A nanobody against a helical face of an Hpt domain

An alanine lies on the surface of one helix of the target, a small nonpolar spot with acidic residues close by. The target is an Hpt domain-containing protein from Alphaproteobacteria, and the binder was a nanobody, numbered here sequentially along its chain. All structures, and every judgment of whether a substitution helped or hurt binding, came from computation rather than experiment.

Target sequence: MTNADEELQAKIKALQNTYKANLATRLDEIDAALENLRAAGGINGEKLNTLLALAHKLTGSAGTFGLAAISDIAGDLEALCSSHIDGGTDASEELERMTTLAADLRKAAETG

Starting nanobody: EVQLVESGGGLVQAGGSLRLSCVASGITVSKSILAWYRQPPGNERDWVATIARRVTKYADSVKGRFTVSRDNAKNTLYLQMNSLEPEDTATYYCWDRDNKIWGQGTLVTVSS

Predicted structure:
Amino acid sequence: MTNADEELQAKIKALQNTYKANLATRLDEIDAALENLRAAGGINGEKLNTLLALAHKLTGSAGTFGLAAISDIAGDLEALCSSHIDGGTDASEELERMTTLAADLRKAAETG
Amino acid sequence: EVQLVESGGGLVQAGGSLRLSCVASGITVSKSILAWYRQPPGNERDWVATIARRVTKYADSVKGRFTVSRDNAKNTLYLQMNSLEPEDTATYYCWDRDNKIWGQGTLVTVSS
């Protein structure tokens, strides 16, 4: 057991804490993008792409910082968004599921 | 250096079944957002299915006939195609969304 191991763990924890402190802002961005998509009835491709980009970024960064629950939920949101973009379909049928995933992100961020 | 290699294509009679494989390297299939696309002769690539951790989505044209699955031990994505129709004739590609990498494709020909 070495001093370097303790310093590494402290640095990892500090990076995670900084990421968590900014996480509320990232989730606010996702909620706003989802509200914009909902206001368009789930039919707007630009608004759907905005939500996709935010979900994609959160999937990657949360995974990097060891927040697996957040990365998993964001990845599911990303997959829903991308399937509608790739399929050329609107997201109107999935708005409730997307809303649930966004709420799950908040819950995971509060407990984790 | 992400690599995706499709296989399992061939000639099959209408009503038949075929299973395609996509072997991945440089990514972990169980943690990735992956998709199947197909390109009919003379046409653009069409989305077929997307799989993520807890999300699986299918294009309406294949729903109920095609199933996407994973074998984590082999780091492989599968597309099981049942009740094949001549309209399913295409080159089938797997796609890694995060890295934006396509496989080389495998040709499926469905004859009447």
């Amino acid at each position: 057991m070495t001093n370097a191991d303790e310093e590494l763990q402290a640095k990892i924890k500090a990076l995670q804490n900084t990421y968590k402190a900014n996480l509320a802002t990232r989730l606010d961005e996702i909620d706003a993008a989802l509200e914009n998509l909902r206001a368009a009835g789930g039919i707007n491709g630009e608004k759907l792409n905005t939500l996709l980009a935010l979900a994609h970024k959160l999937t990657g960064s949360a995974g990097t910082f060891g927040l697996a629950a957040i990365s998993d939920i964001a990845g599911d949101l990303e997959a829903l968004c991308s399937s509608h973009i790739d399929g050329g379909t609107d997201a109107s049928e999935e708005l409730e599921r997307m809303t649930t995933l966004a709420a799950d992100l908040r819950k995971a961020a509060e407990t984790g | 250096e992400v690599q995706l290699v499709e296989s399992g294509g061939g000639l099959v009679q209408a009503g038949g079944s075929l299973r395609l494989s996509c072997v991945a390297s440089g990514i972990t299939v169980s943690k990735s957002i992956l998709a199947w696309y197909r390109q009919p002769p003379g046409n653009e690539r069409d989305w077929v299915a997307t799989i993520a951790r807890r999300v699986t989505k299918y294009a309406d044209s294949v729903k109920g006939r095609f199933t996407v699955s994973r074998d984590n031990a082999k780091n492989t994505l599968y597309l099981q195609m049942n009740s094949l129709e001549p309209e399913d004739t295409a080159t089938y590609y797997c796609w890694d969304r995060d890295n934006k990498i396509w496989g080389q494709g495998t040709l499926v020909t469905v004859s009447s």

That alanine is target A79, on a helical face running from D72 to G87. The nanobody met this face with I33 of CDR1, several CDR2 residues, framework residues Y37 and W47, and the CDR3 pair R97 and D98. Both chains have an arginine numbered 97. Every substitution was made in the nanobody and compared with the parent, the best design up to that point.

The first design carried D98A in CDR3, which looked like a large improvement in predicted binding. The aspartate had lain against target H56 and hydrogen-bonded to it, but it also sat near the like charge of target E78. Alanine made no steady contact, while binder R97 now packed against E78. Relief of repulsion probably outweighed the lost hydrogen bond. This design became the parent.

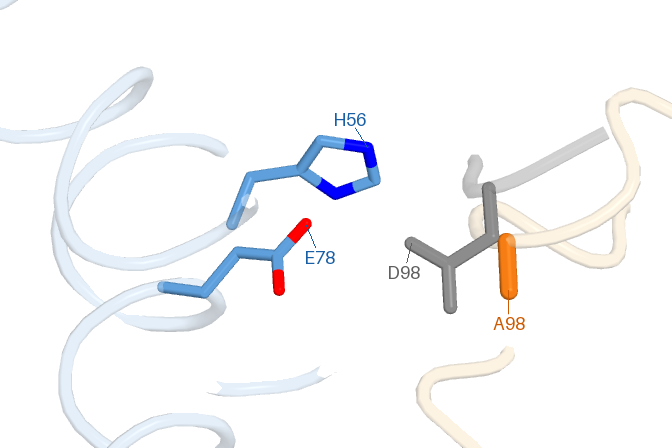
D98A beside target H56 and E78, with the old side chain gray, the new one orange and target residues blue. Here and below, any dashes link polar atoms that lie close in one sampled model; the discussion ignores those that don't recur across predictions.

After V55L in CDR2, the modelled interface was plausibly less stable. Valine had rested on target D76, A79 and L80. Leucine kept A79 and L80 but lost D76, and the nanobody shifted, breaking the contact of its I33 with target G75, among others. The longer side chain seemed to fit only by displacing its neighbors.

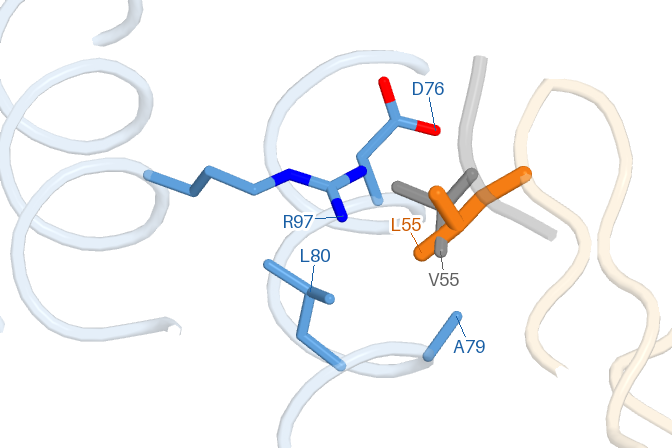
V55L with target D76, A79, L80 and R97.

I33N in CDR1 can be thought of as a large downgrade to predicted binding. Isoleucine had covered target G75 and E78, whereas asparagine hydrogen-bonded to target S82 instead, and two backbone hydrogen bonds from CDR2 disappeared. Glycine leaves a helix surface open to a nonpolar partner, and one polar contact apparently could not replace that packing.

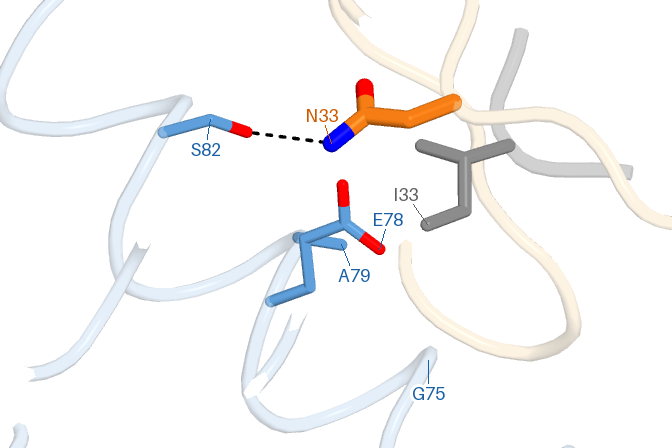
I33N with target G75, E78, A79 and S82.

The computed outcome of T50D in CDR2 was a large loss of binding. Threonine had packed against target A79, and with aspartate there the nanobody could not be placed reliably. A carboxylate pressed against a methyl group would give up water and gain no partner, a likely cost.

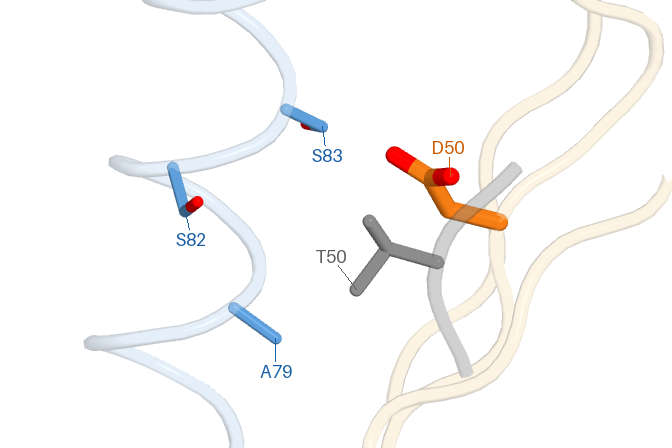
T50D with target A79, S82 and S83.

With V55A, the nanobody was predicted to hold the target far less firmly. No dependable binding arrangement emerged. Alanine lacks the two methyl branches with which valine reached target D76, A79 and L80, so it probably left this patch underfilled.

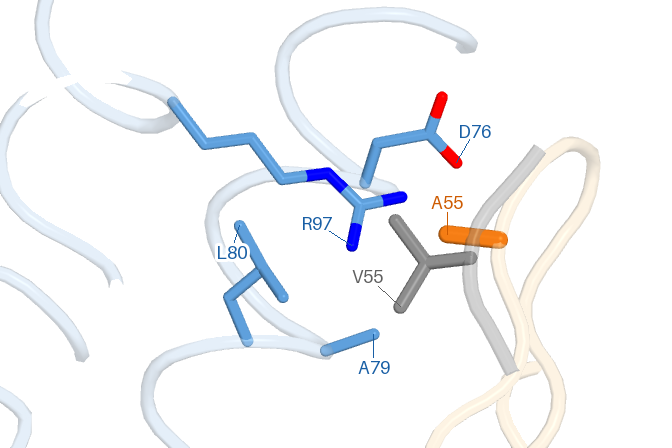
V55A with target D76, A79, L80 and R97.

The R53G mutant, altered in CDR2, looked like a step backward in the prediction. Arginine had packed against target D72, formed a salt bridge with it, and hydrogen-bonded through its backbone to target D76. Glycine only grazed D76, and binder T50 lost touch with target A79. The acidic end of the site appeared to benefit from a long, positive side chain.

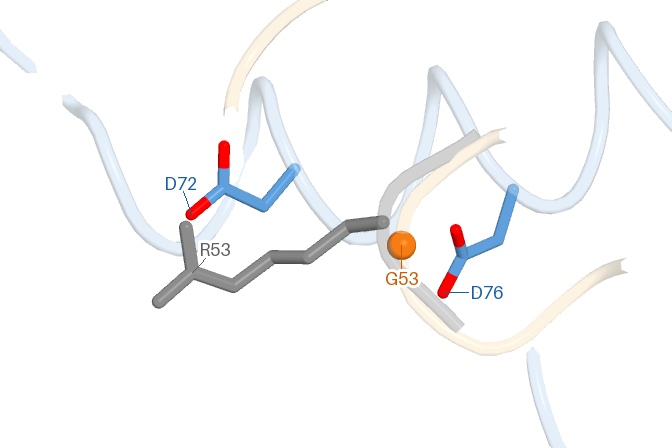
R53G with target D72 and D76.

The interface after T50R was expected to be much less stable. The threonine contact with target A79 gave way to an uncertain placement of the whole nanobody. Since both charges had now fared badly here, the position probably called for a compact, uncharged residue.

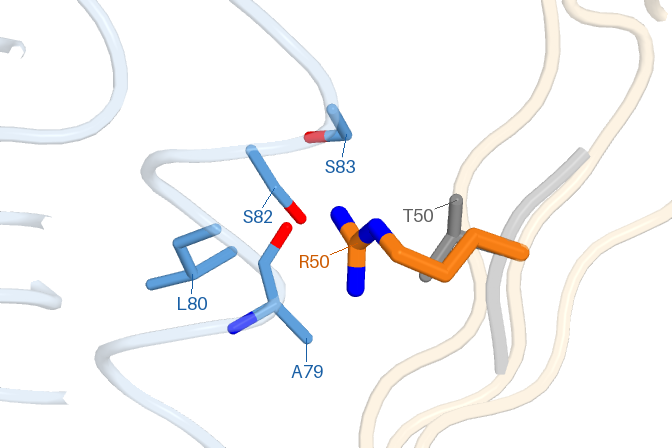
T50R laid onto the parent's pose, with target A79, L80, S82 and S83.

R53P amounted to a downgrade in modelled binding. Proline still touched target D72, but it has neither a charge for the salt bridge nor a backbone NH, and the hydrogen bond to target D76 was gone. Binder R54 also lost its backbone bond to target R97. Together with glycine, this suggested that arginine's polar interactions mattered beyond simple contact.

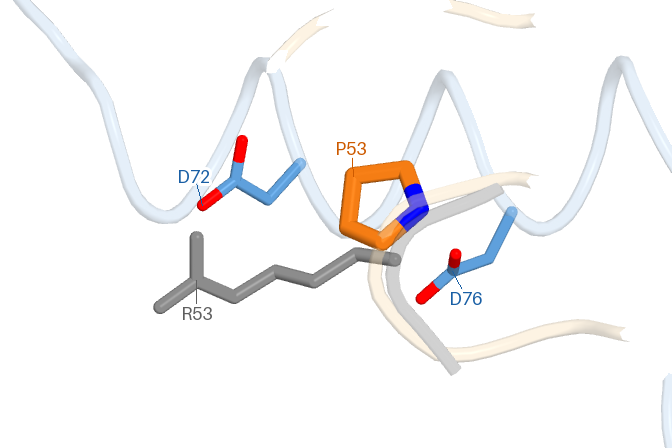
R53P with target D72 and D76.

The outcome of V55R was a large predicted loss of binding. The model found no convincing way to seat this nanobody. Although target D76 offered an opposite charge, arginine was probably too long and polar for valine's place over target A79 and L80.

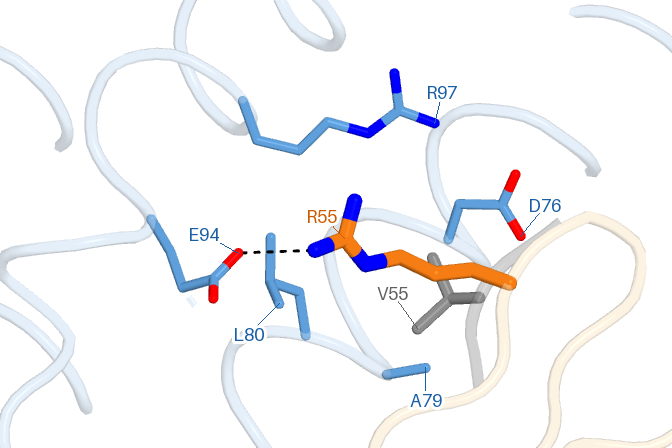
V55R with target D76, A79, L80, E94 and R97.

With R54I in CDR2, the binder held the target less firmly in the model. Arginine had made a salt bridge to target D76 and backbone hydrogen bonds to target D76 and R97. Isoleucine packed against D76 but kept only the bond to R97, and binder R53 moved its salt bridge from target D72 to D76. The missing backbone bond, or a greasy side chain in polar surroundings, may have been responsible.

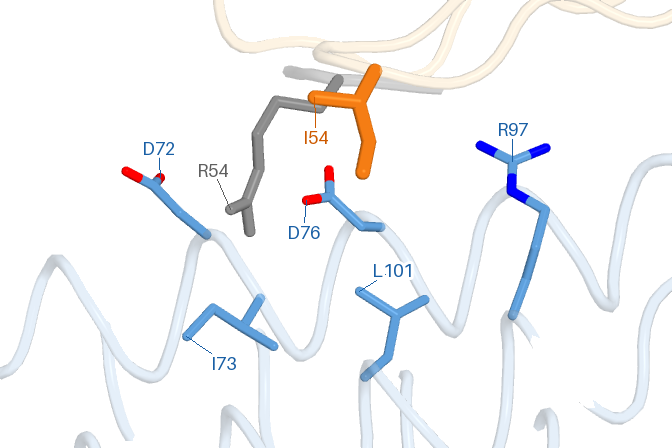
R54I with target D72, I73, D76, R97 and L101.

The I33K mutant looked like a long step backward for predicted binding. It yielded no trustworthy complex, even though lysine might in principle pair with target E78. As with asparagine, the likely problem was the loss of a branched nonpolar cover over target G75.

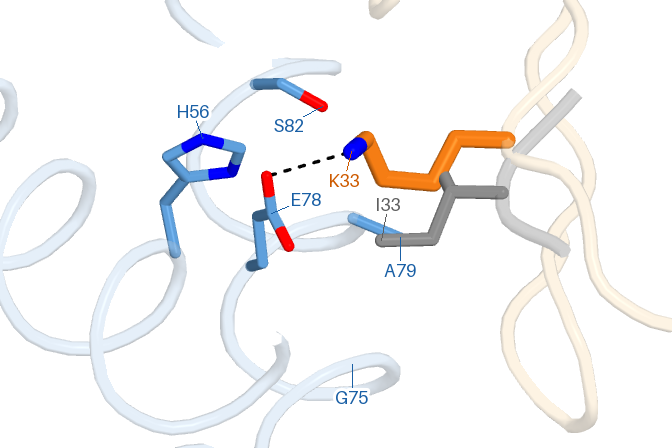
I33K with target H56, G75, E78, A79 and S82.

After V55K, the computed interface was plausibly far less stable. Valine's contacts with target D76, A79 and L80 were replaced by no well-defined arrangement. Lysine thus echoed arginine, suggesting again that a long, charged chain did not suit this patch.

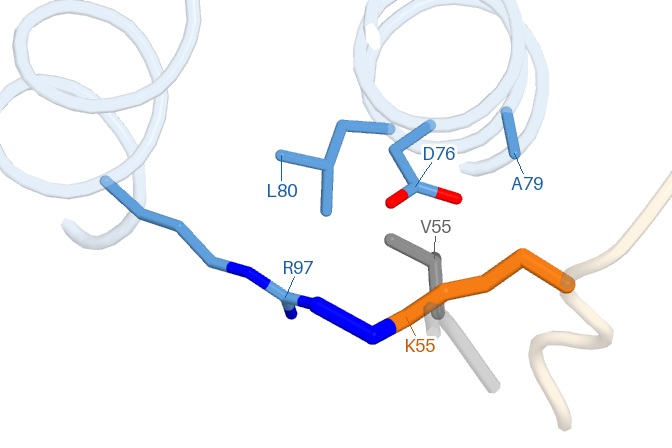
V55K with target D76, A79, L80 and R97.

A52D in CDR2 was a severe downgrade to expected binding. Alanine had only brushed target G75, D76 and A79, yet the aspartate variant could not be positioned with confidence. The added bulk may have crowded the helix, and the charge may have been repelled by D76.

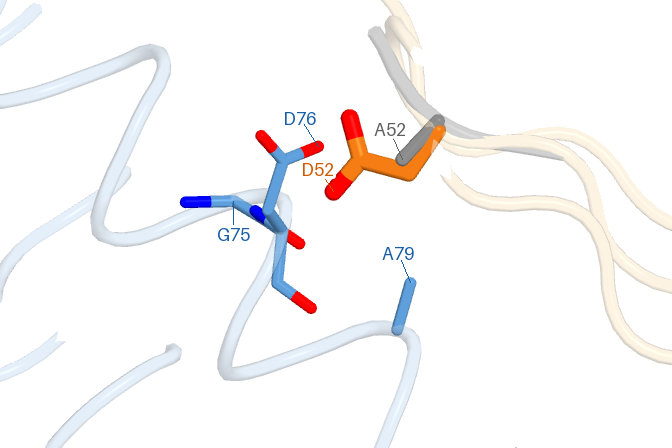
A52D laid onto the parent's pose, with target G75, D76 and A79.

The modelled outcome of A52Y was a large loss of binding. Again no credible complex formed. Tyrosine is uncharged, which pointed to size: alanine's light contact with target G75, D76 and A79 did not seem to mean there was room for a ring.

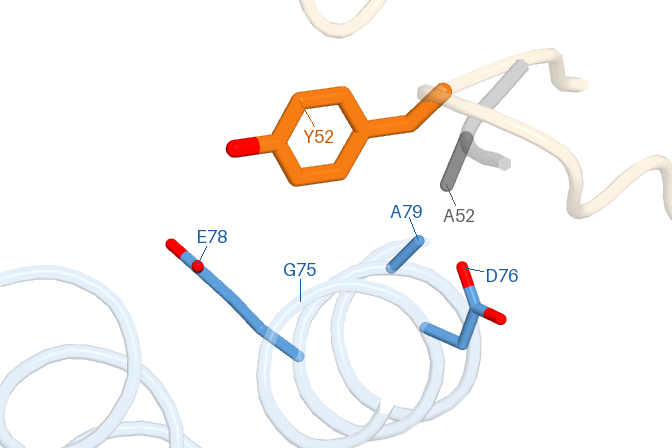
A52Y with target G75, D76, E78 and A79.

With A52V, the predicted hold on the target was much weaker. Just two added methyl groups, facing target G75, D76 and A79, left the binding mode unresolved. All three replacements were larger than alanine, so lack of space was the simplest shared explanation.

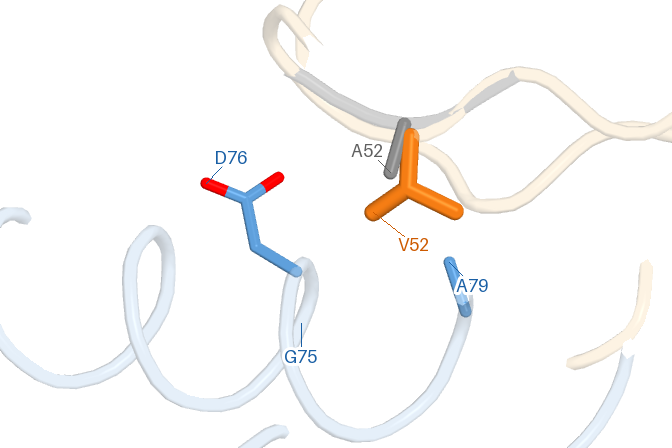
A52V laid onto the parent's pose, with target G75, D76 and A79.

The R54E mutant looked like an improvement in computed binding. Glutamate gave up arginine's salt bridge to target D76 but kept the backbone hydrogen bonds to target D76 and R97. Binder R53 switched its salt bridge from target D72 to D76, as it had with isoleucine, so that switch alone could not explain the gain. Retaining both backbone bonds while removing a positive charge near target R97 may have helped, though the contacts did not settle it. This design, which also carried D98A, became the parent.

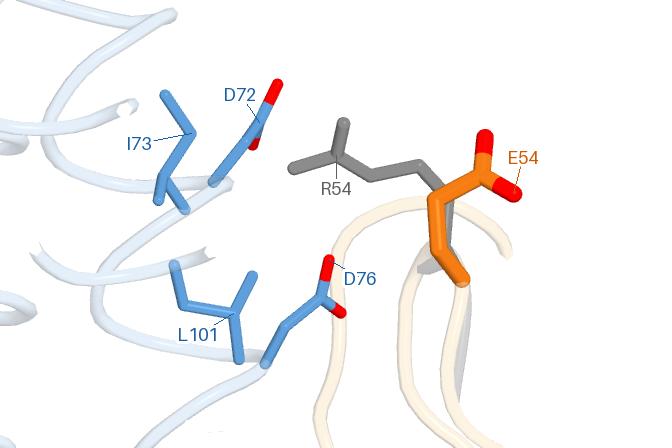
R54E with target D72, I73, D76 and L101.

The interface after K57R in CDR2 was predicted to be far less stable. Lysine had lain along target L80, S83 and H84 and formed a salt bridge with target E94. Arginine preserved the charge, yet gave no reliable placement. Its broad guanidinium group may not have fitted where the slimmer lysine did.

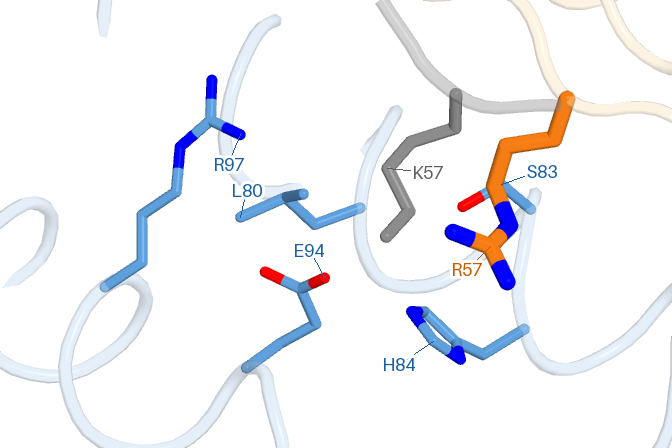
K57R with target L80, S83, H84, E94 and R97.

R97I in the nanobody's CDR3 was a large downgrade to modelled binding. The arginine had packed against target E78 and formed a salt bridge with it, and the isoleucine variant had no clear bound position. A short hydrocarbon probably left that glutamate without its partner.

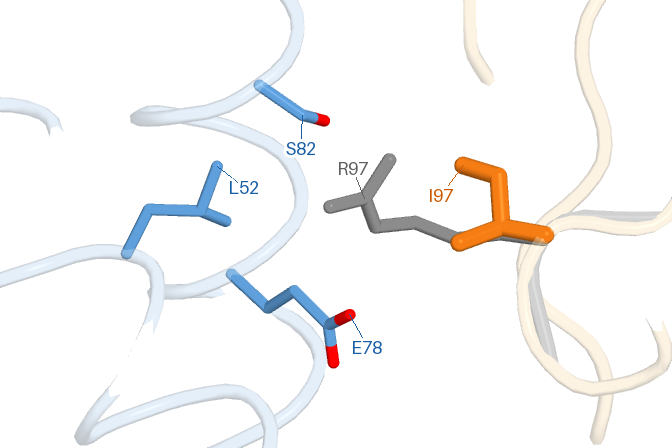
R97I laid onto the parent's pose, with target L52, E78 and S82.

The outcome of I33N, repeated in the parent that now carried E54, was a large predicted loss of binding. This time the nanobody found no convincing position at all. Isoleucine's packing on target G75 and E78 therefore seemed important in both backgrounds.

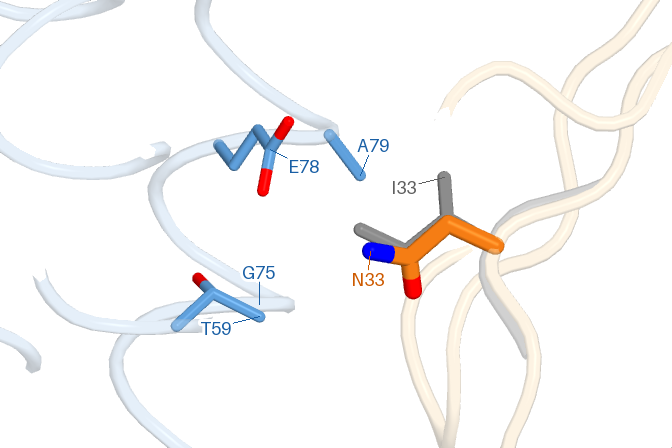
I33N laid onto the parent's pose, with target T59, G75, E78 and A79.

The best design overall combined D98A and R54E. It was predicted to bind far better than the starting nanobody, with moderate confidence in the modelled interface.

Final nanobody: EVQLVESGGGLVQAGGSLRLSCVASGITVSKSILAWYRQPPGNERDWVATIAREVTKYADSVKGRFTVSRDNAKNTLYLQMNSLEPEDTATYYCWDRANKIWGQGTLVTVSS

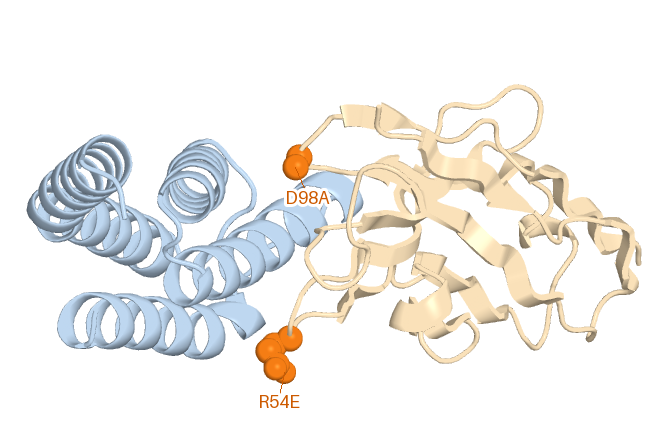
The final complex, with the target pale blue, the binder pale orange and the side chains changed from the start as orange spheres.

The predictions favored a close, uncharged fit over target G75, A79 and L80. On the binder this meant branched, nonpolar isoleucine at 33, compact threonine at 50, an alanine at 52, and valine at 55, where both smaller and larger residues fared worse. Charged substitutions at any of these positions were strongly disfavored, as was added bulk at 52.

Around that center, the predictions favored positive partners for the target's acids: binder R53 by D72 and D76, binder R97 for E78, and lysine rather than arginine at 57 for E94. Position 54 did best as glutamate, with its backbone bonded to target D76 and R97, while position 98, near target E78, did better as alanine than as an acid. Binder Y37 hydrogen-bonded to target D86 and W47 covered target S83, D86 and G87, but neither was varied, so their importance remained untested.